The binder covers a patch of β-strands and an adjoining, rather acidic loop on a Streptomyces protein containing a histidine kinase/HSP90-like ATPase domain.

The target sequence, possibly a single domain of that protein, is: MLLVVSELVTNVLRHAAHSPVTDVGITVATGQLVVSVADAEPRLPELTDDRMGAGLRMVAELAAGYDGDLSAEPAVDHDGKVVLVRFQIPS

The starting design is a nanobody (VHH): QVQLQESGGGLVQAGGSLRLSCAASGNTFSIDIMGWYRQAPGKEREFVAGIRGVRTSYADSVKGRFTISRDNAKNTVYLQMNSLKPEDTAVYYCAARSSVEFKTYWGQGTQVTVSS

Predicted complex (target, then binder):
């Protein structure tokens, strides 16, 4: 469990984080891991399969392997965005 | 499961002031971040101000004129808008984020119109 979660978080940070990152959130509850990465770029990325950058595509494929997903939304507390990655993890 | 209700919008002359309020109701226990966006006709929605605990952030275009504050007991965020300009005319949207659900909630918006 802990090794899998650590590996998933590491892969999200390696491939989904864009400089400058302003915050990272990690939550594990009821069989789900959620990783959120906030930065100072307010433009949302293209998340369609044929328009997605290589890093985000790798994260999306990783999440899909755990019956999860990838999304992006405007930040609330600053001018920027948040990328959210969800993994369904058997507990 | 969180509802946001904005109030305080309206018509005001340039140089005037308005105070917007946004009350969060429902399952508000985990609301840790609140903020304001605005959208003028023909433009993209843009960040105005945000608050997380004691930390505040402002768009450059409103620094020194707008002040965000929050009453945690009421789960209400305020935007004091001073020295209003015609370019501040927009629909102002409240946003709140739940740290438990990892979800952002948006209000319906309130119109602010600044006449010259």
């Amino acid at each position: 469990m802990l090794l899998v979660v650590s590996e998933l978080v590491t892969n999200v940070l390696r491939h989904a984080a864009h400089s400058p990152v302003t915050d990272v959130g990690i939550t594990v509850a009821t069989g789900q891991l959620v990783v959120s990465v906030a930065d100072a770029e307010p433009r949302l990325p293209e998340l369609t399969d044929d328009r997605m950058g290589a890093g985000l595509r790798m994260v999306a494929e990783l999440a899909a392997g755990y019956d999860g997903d990838l999304s992006a939304e405007p930040a609330v507390d600053h001018d920027g965005k948040v990328v959210l990655v969800r993994f369904q993890i058997p507990s | 499961q969180v509802q946001l209700q904005e109030s305080g919008g309206g018509l005001v002359q340039a140089g005037g002031s308005l105070r917007l309020s946004c009350a969060a109701s429902g399952n508000t226990f985990s609301i840790d971040i609140m903020g304001w966006y605005r959208q003028a006709p023909g433009k993209e929605r843009e960040f105005v101000a945000g608050i997380r605990g004691v930390r505040t952030s402002y768009a450059d275009s409103v620094k020194g004129r707008f002040t965000i504050s929050r009453d945690n007991a009421k789960n209400t965020v305020y935007l004091q808008m001073n020295s209003l300009k015609p370019e501040d005319t927009a629909v102002y949207y409240c946003a709140a984020r739940s740290s438990v659900e990892f979800k952002t909630y948006w209000g319906q918006g309130t119109q602010v119109t600044v006449s010259s």

Numbering is sequential along each chain and follows no antibody scheme. Every structure here is computed rather than measured, as is every verdict on whether a substitution strengthens, weakens or maintains binding.

At the start, binder residues Ile33, Tyr37, Phe47, Ser57, Ala95, Thr104 and Trp106 gather around the target's Glu73–Asp79 segment, which runs from a strand into the loop. Along the other strands, binder Arg52 forms a salt bridge with target Asp23, and binder Phe102 rests on target Thr27, Val34 and Leu84.

## Trial 1: I33R/E101L

I33R/E101L is predicted to bind more tightly than the starting design and becomes the baseline. In CDR1, Arg33 keeps the isoleucine's contacts with target Val76 and Asp77 and adds a salt bridge to Asp23. In CDR3, Leu101 only grazes the target, as the glutamate did, while binder Trp106 loses its packing against target Pro74. The salt bridge is a plausible source of the gain, but neither substitution is tested alone.

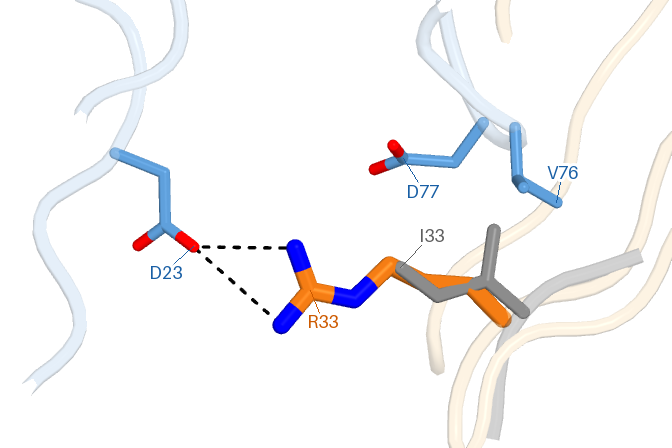
I33R beside target Asp23, Val76 and Asp77, with the old side chain gray, the new one orange and target residues blue. Dashes in these pictures mark polar contacts in a single prediction; the text goes by what most predictions agree on, which may be fewer bonds.

## Trial 2: S98D

S98D is predicted to stabilize the complex and is carried forward. Neither serine nor aspartate makes a lasting target contact from this CDR3 position, so direct contacts do not explain the gain. Nearby, binder Val100 gains a backbone hydrogen bond to target Thr27 and binder Leu101 meets target Gln32, though binder Phe102 loses its backbone bond to target Arg86. The aspartate may favor a different CDR3 conformation.

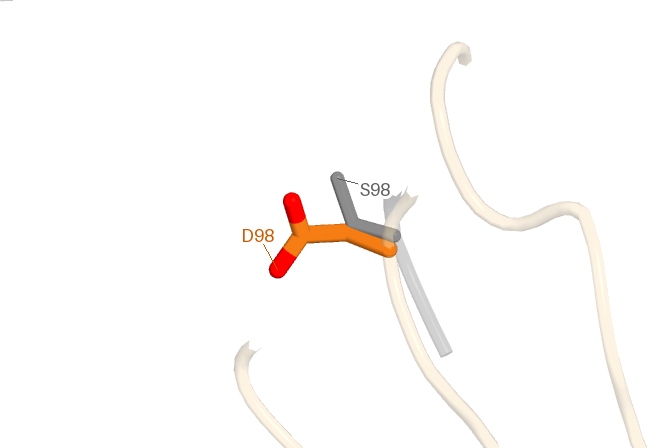
S98D, with no target residue near enough to be drawn.

## Trial 3: R33W

With R33W, the design is expected to be a far weaker binder, and the baseline stands. Arg33 pairs with target Asp23 and lies against Val76 and Asp77, whereas the variant cannot be placed reliably on the target. Tryptophan removes the charge, and its rigid rings may be too bulky here.

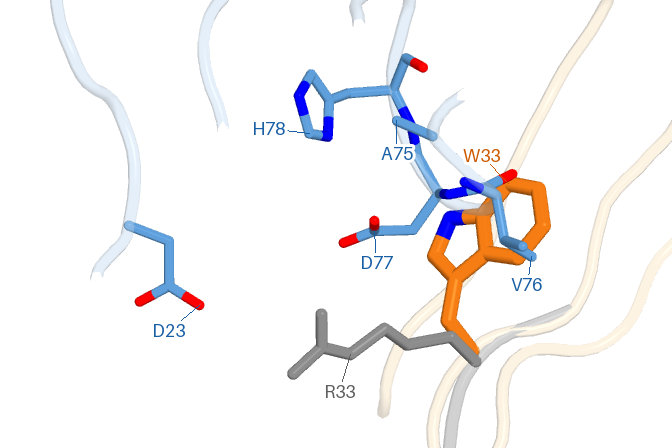
R33W laid onto the baseline pose, near target Asp23, Val76, Asp77 and His78.

## Trial 4: S57A/F102L

S57A/F102L leaves predicted binding about the same and is not kept. In CDR2, Ala57 only brushes target His78, against which the serine packed. Leu102 retains the phenylalanine's contacts with target Gly25, Thr27 and Val34, adds Ile26, and gives up Ser36 and Leu84. A smaller hydrophobic residue seems tolerable, although a new salt bridge from binder Arg97 to target Glu73 could mask a cost.

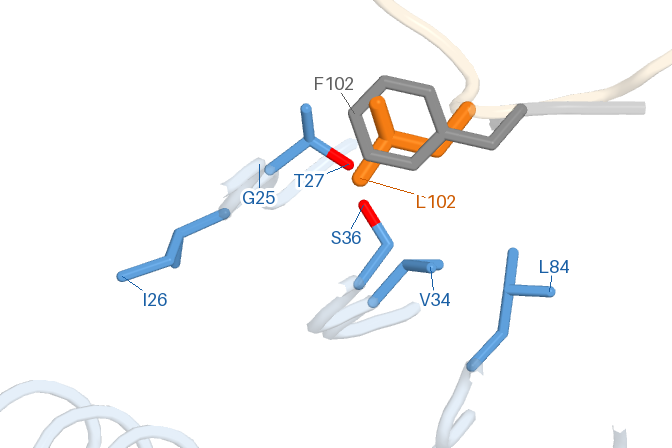
F102L among target Gly25, Ile26, Thr27, Val34, Ser36 and Leu84.

## Trial 5: R33E/D98S

R33E/D98S is predicted to bind more weakly and is set aside. Glu33 still lies against target Val76 and Asp77, but it loses the bridge to Asp23 and brings a negative charge close to Asp77. Ser98 makes no stable contact, and CDR3 loses the links to target Thr27 and Gln32 gained in trial 2. Both charge repulsion and the reversal of S98D probably contribute.

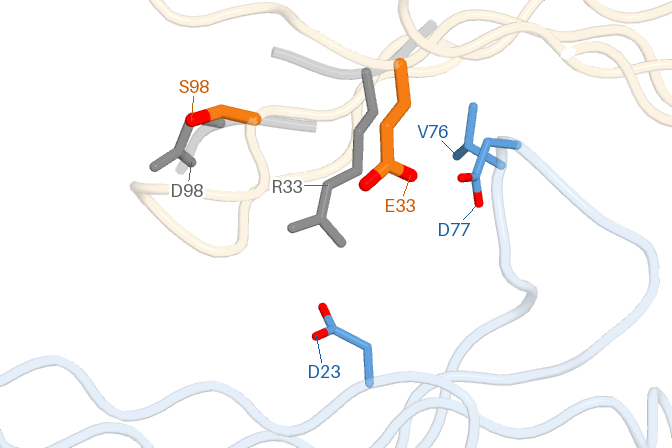
R33E and D98S, with target Asp23, Val76 and Asp77.

## Trial 6: T104K

Predicted binding is essentially unchanged by T104K, so the baseline keeps its threonine. This CDR3 residue trades a hydrogen bond to target Glu73 for packing against Glu73 and Val76 and a hydrogen bond to the Pro74 backbone. Binder Arg97 also engages target Glu73 and Pro74. The threonine's hydrogen bond appears replaceable, but the added contacts bring no net benefit.

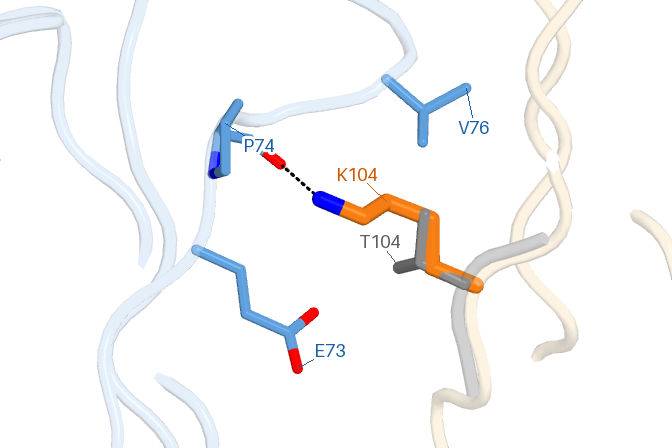
T104K beside target Glu73, Pro74 and Val76.

## Trial 7: S57A/T104I

S57A/T104I is expected to make a stronger binder, and both substitutions join the baseline. Ala57 sits against target His78 as the serine did. Ile104 gives up the hydrogen bond to target Glu73 and packs against Pro74 and Val76, while binder Arg97 forms a salt bridge with Glu73. Binder Tyr37 shifts its hydrogen bond from the target backbone at Ala75 to Val76. Matching a nonpolar side chain to a nonpolar patch is a likely benefit, though T104I is not isolated.

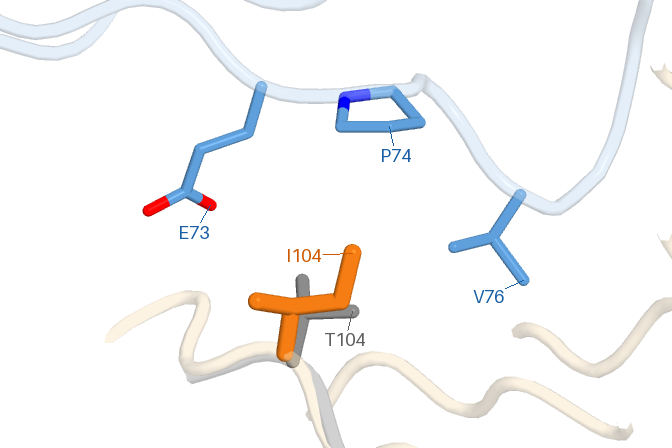
T104I beside target Glu73, Pro74 and Val76.

## Trial 8: I51M

I51M is predicted to neither stabilize nor destabilize the complex appreciably and is not adopted. Both isoleucine and methionine merely skim target Asp77 from this CDR2 position, so the side chain probably contributes little to the interface.

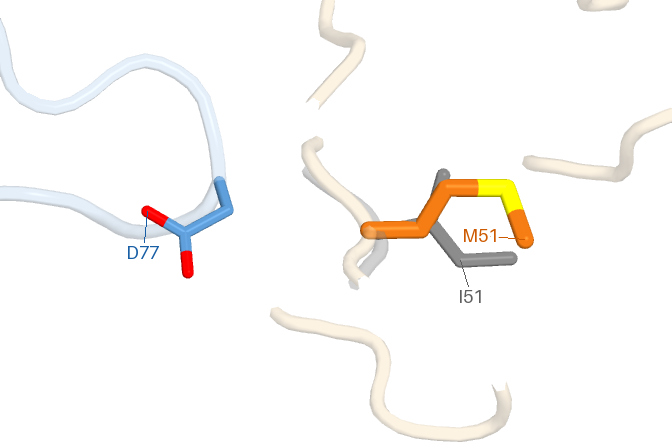
I51M near target Asp77.

## Trial 9: R33A/L101E

Weaker binding is predicted for R33A/L101E, and the baseline holds. Ala33 touches target Val76 but loses the arginine's salt bridge to Asp23 and its packing against Asp77. Binder Leu101 lies against target Ala29 and Gln32, with a backbone hydrogen bond to Arg86, whereas Glu101 makes only glancing contact with Val34 and Arg86. Either loss could account for the result.

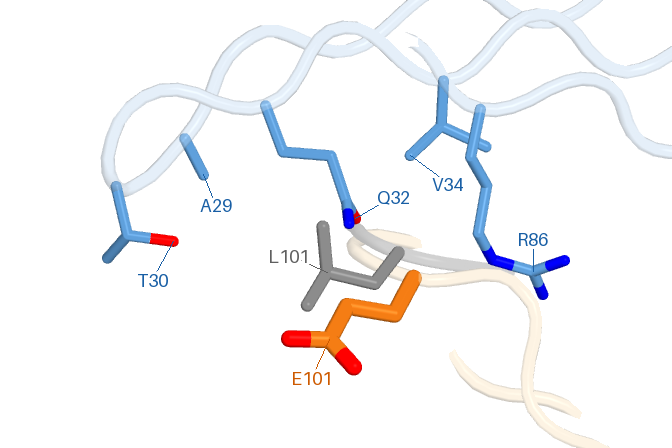
L101E among target Ala29, Thr30, Gln32, Val34 and Arg86.

## Trial 10: M34Y/G50N

M34Y/G50N is predicted to destabilize the complex greatly and is dropped. Binder Met34 and Gly50 have only marginal contact with target Val76 and Asp77, and the variant yields no dependable bound structure. Added bulk beside the target loop or a disturbed nanobody fold could be responsible, but this trial cannot separate the substitutions.

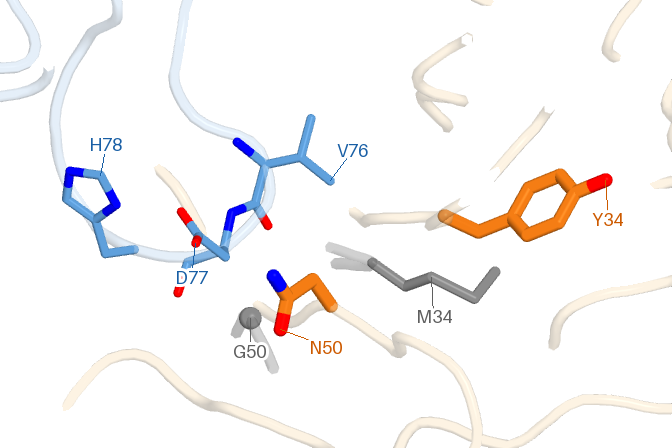
G50N and M34Y near target Val76, Asp77 and His78.

## Trial 11: G50E/R97M

The G50E/R97M variant is expected to be a much weaker binder and is not retained. Its position on the target is uncertain, so the explanation rests on the baseline contacts. Methionine cannot reproduce binder Arg97's salt bridge to target Glu73 or its hydrogen bond to the Pro74 backbone. Binder Glu50 would also add bulk and negative charge near target Asp77.

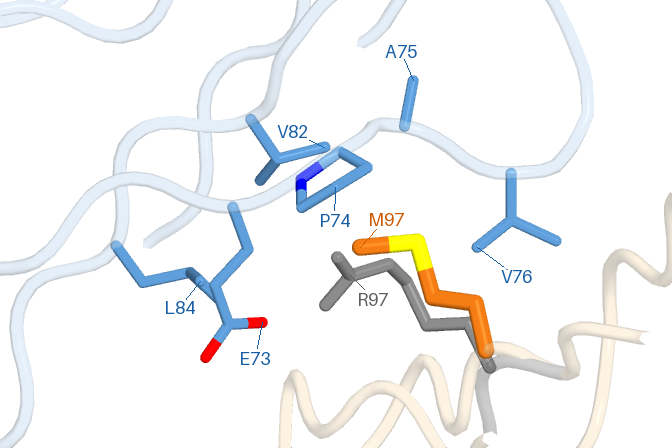
R97M laid onto the baseline pose, near target Glu73, Pro74, Val76 and Leu84.

## Trial 12: L101E/I104T

L101E/I104T is predicted to bind more weakly, leaving the baseline in place. Glu101 again loses the leucine's contacts with target Ala29 and Gln32 and only grazes Arg86, despite their opposite charges. Thr104 recovers its hydrogen bond to target Glu73 but gives up packing against Pro74 and Val76, and binder Arg97 loses its bridge to Glu73. The result is consistent with a preference for nonpolar residues at one or both positions.

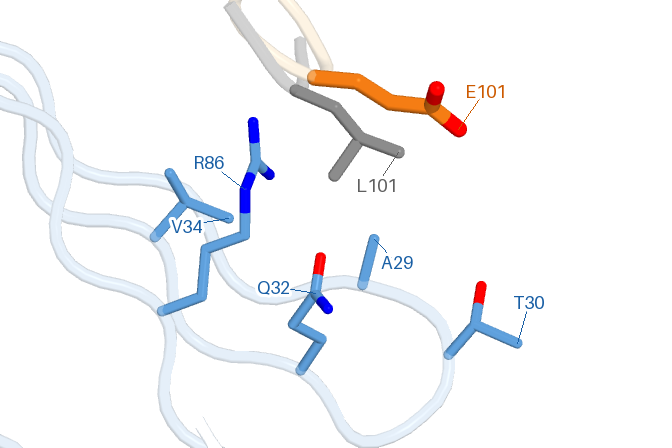
L101E with target Ala29, Thr30, Gln32, Val34 and Arg86.

## Trial 13: R33Y

Far weaker binding is predicted for R33Y, so arginine stays. Tyrosine cannot form the salt bridge to target Asp23, and no trustworthy bound arrangement emerges. Because designs with isoleucine, glutamate or alanine here still settle onto the target, aromatic bulk probably adds a penalty beyond the lost charge.

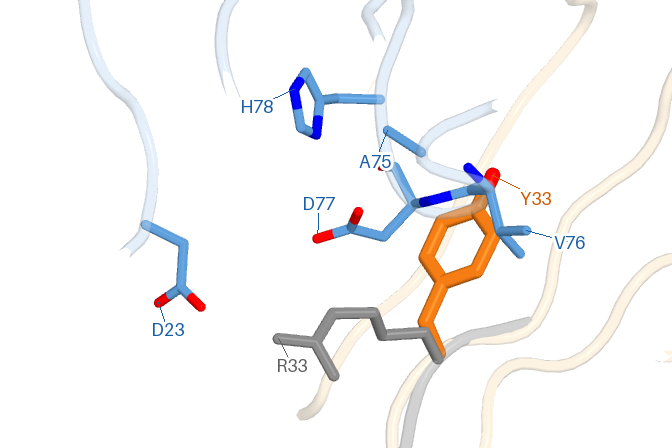
R33Y laid onto the baseline pose, near target Asp23, Val76, Asp77 and His78.

## Trial 14: G50K

G50K is predicted to destabilize the complex severely and is rejected. Binder Gly50 lies just within reach of target Val76 and Asp77, while the lysine variant has no well-defined placement. A positive charge might seem suited to this acidic loop, but the position apparently needs glycine's small size or backbone freedom.

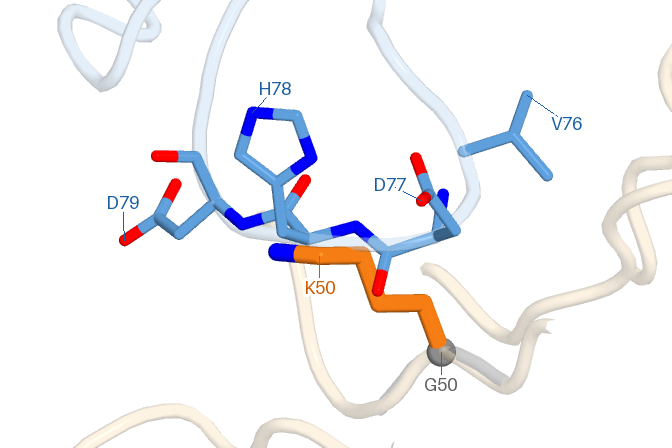
G50K laid onto the baseline pose, near target Val76, Asp77, His78 and Asp79.

## Trial 15: G50P/I51S

With G50P/I51S, the nanobody is predicted to bind far more weakly, and neither substitution is kept. Pro50 only brushes target Asp77, and Ser51 loses the isoleucine's faint contact with it. The larger losses lie further along CDR2, where Arg52 lets go of target Asp23 and Asp77, and Ala57 no longer packs against target His78. Proline's constrained backbone, the smaller residue at 51, or both may distort CDR2.

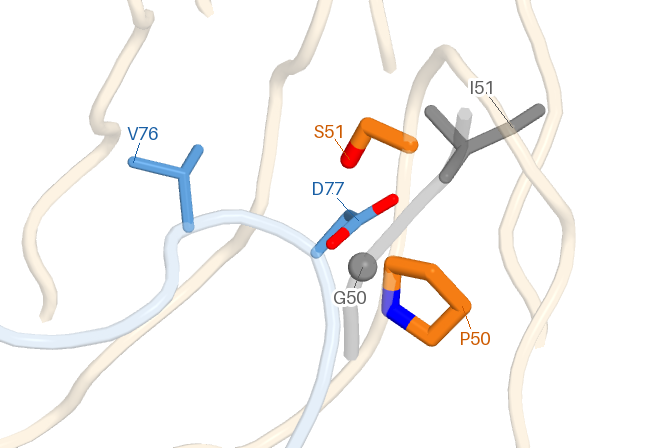
G50P and I51S near target Val76 and Asp77.

## Trial 16: M34W

M34W is expected to bind about as tightly as the baseline, which stays unchanged. Like the methionine, binder Trp34 scarcely reaches target Val76 and Asp77. Tolerance of so large a ring suggests that G50N was the more damaging substitution in trial 10.

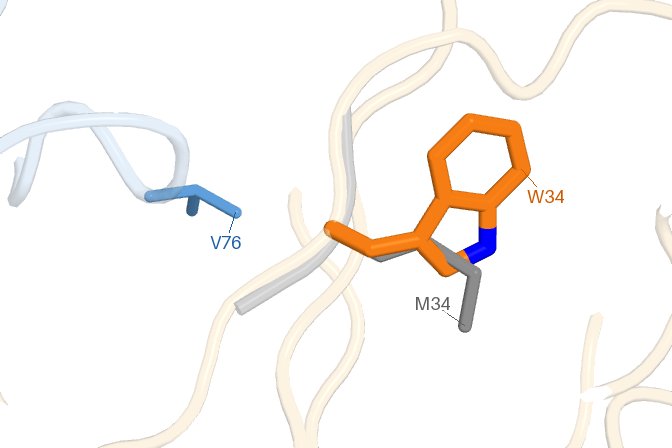
M34W near target Val76.

## Trial 17: G50S/R97W

A much weaker binder is expected from G50S/R97W, and it is discarded. The variant cannot be positioned with any certainty. Tryptophan removes the charge that pairs binder Arg97 with target Glu73, and even serine may be too large at binder position 50, but their shares of the loss are unknown.

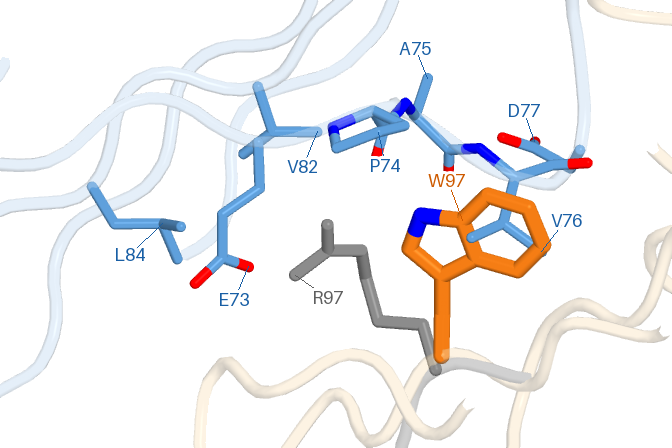
R97W laid onto the baseline pose, near target Glu73, Pro74, Val76 and Leu84.

## Trial 18: A96L/F102H

A96L/F102H is predicted to destabilize the complex and is not carried forward. Binder position 96 stays at the fringe of target Val76. His102 hydrogen-bonds to target Thr27 and, through its backbone, to Arg86. It keeps the packing against Thr27, Val34 and Leu84 but loses Gly25 and Ser36, while its CDR3 neighbors lose contacts with target Thr27, Ala29 and Pro74. A polar ring may suit this patch less than phenylalanine or leucine does, although A96L could also unsettle CDR3.

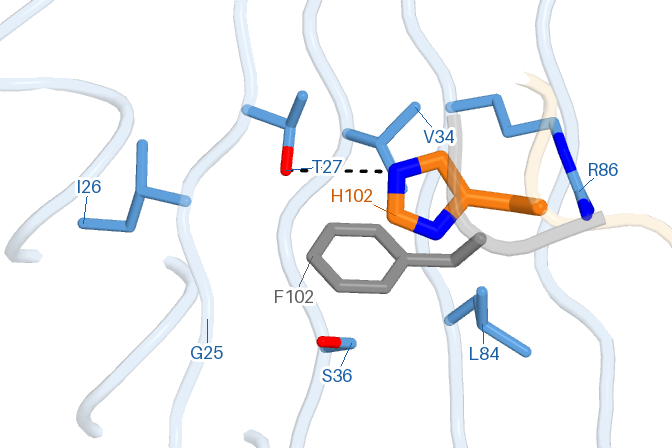
F102H among target Gly25, Thr27, Val34, Ser36, Leu84 and Arg86.

## What the target wants

The best design is the baseline from trial 7, carrying I33R/S57A/S98D/E101L/T104I. It is predicted to bind far more tightly than the starting design, and its interface is modelled with confidence.

Its sequence is: QVQLQESGGGLVQAGGSLRLSCAASGNTFSIDRMGWYRQAPGKEREFVAGIRGVRTAYADSVKGRFTISRDNAKNTVYLQMNSLKPEDTAVYYCAARDSVLFKIYWGQGTQVTVSS

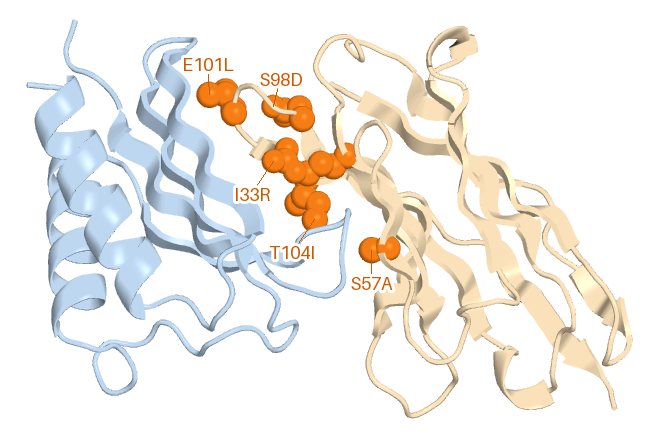
The whole final complex, with the target pale blue, the binder pale orange and side chains that differ from the start as orange spheres.

The predictions favor arginines facing the target's acidic residues: binder Arg33 and Arg52 pair with target Asp23, and binder Arg97 with target Glu73. They also favor nonpolar side chains in CDR3, with Leu101 against target Ala29 and Gln32, Phe102 (or possibly leucine) on the strands around target Val34, and Ile104 against target Pro74 and Val76. Binder Asp98 is favored too, apparently for an indirect effect. Binder Tyr37, Phe47, Ala95 and Trp106 cradle the target's Pro74–Asp79 segment, although no trial varies them.

The predictions argue most clearly for keeping glycine at binder position 50 and avoiding large aromatic residues at 33. With less certainty, because the evidence comes from paired substitutions, they disfavor glutamate at 33 or 101, alanine at 33, histidine at 102 and replacement of Arg97. Binder positions 34, 51 and 57 appear to allow some variation, with no clear gain of their own.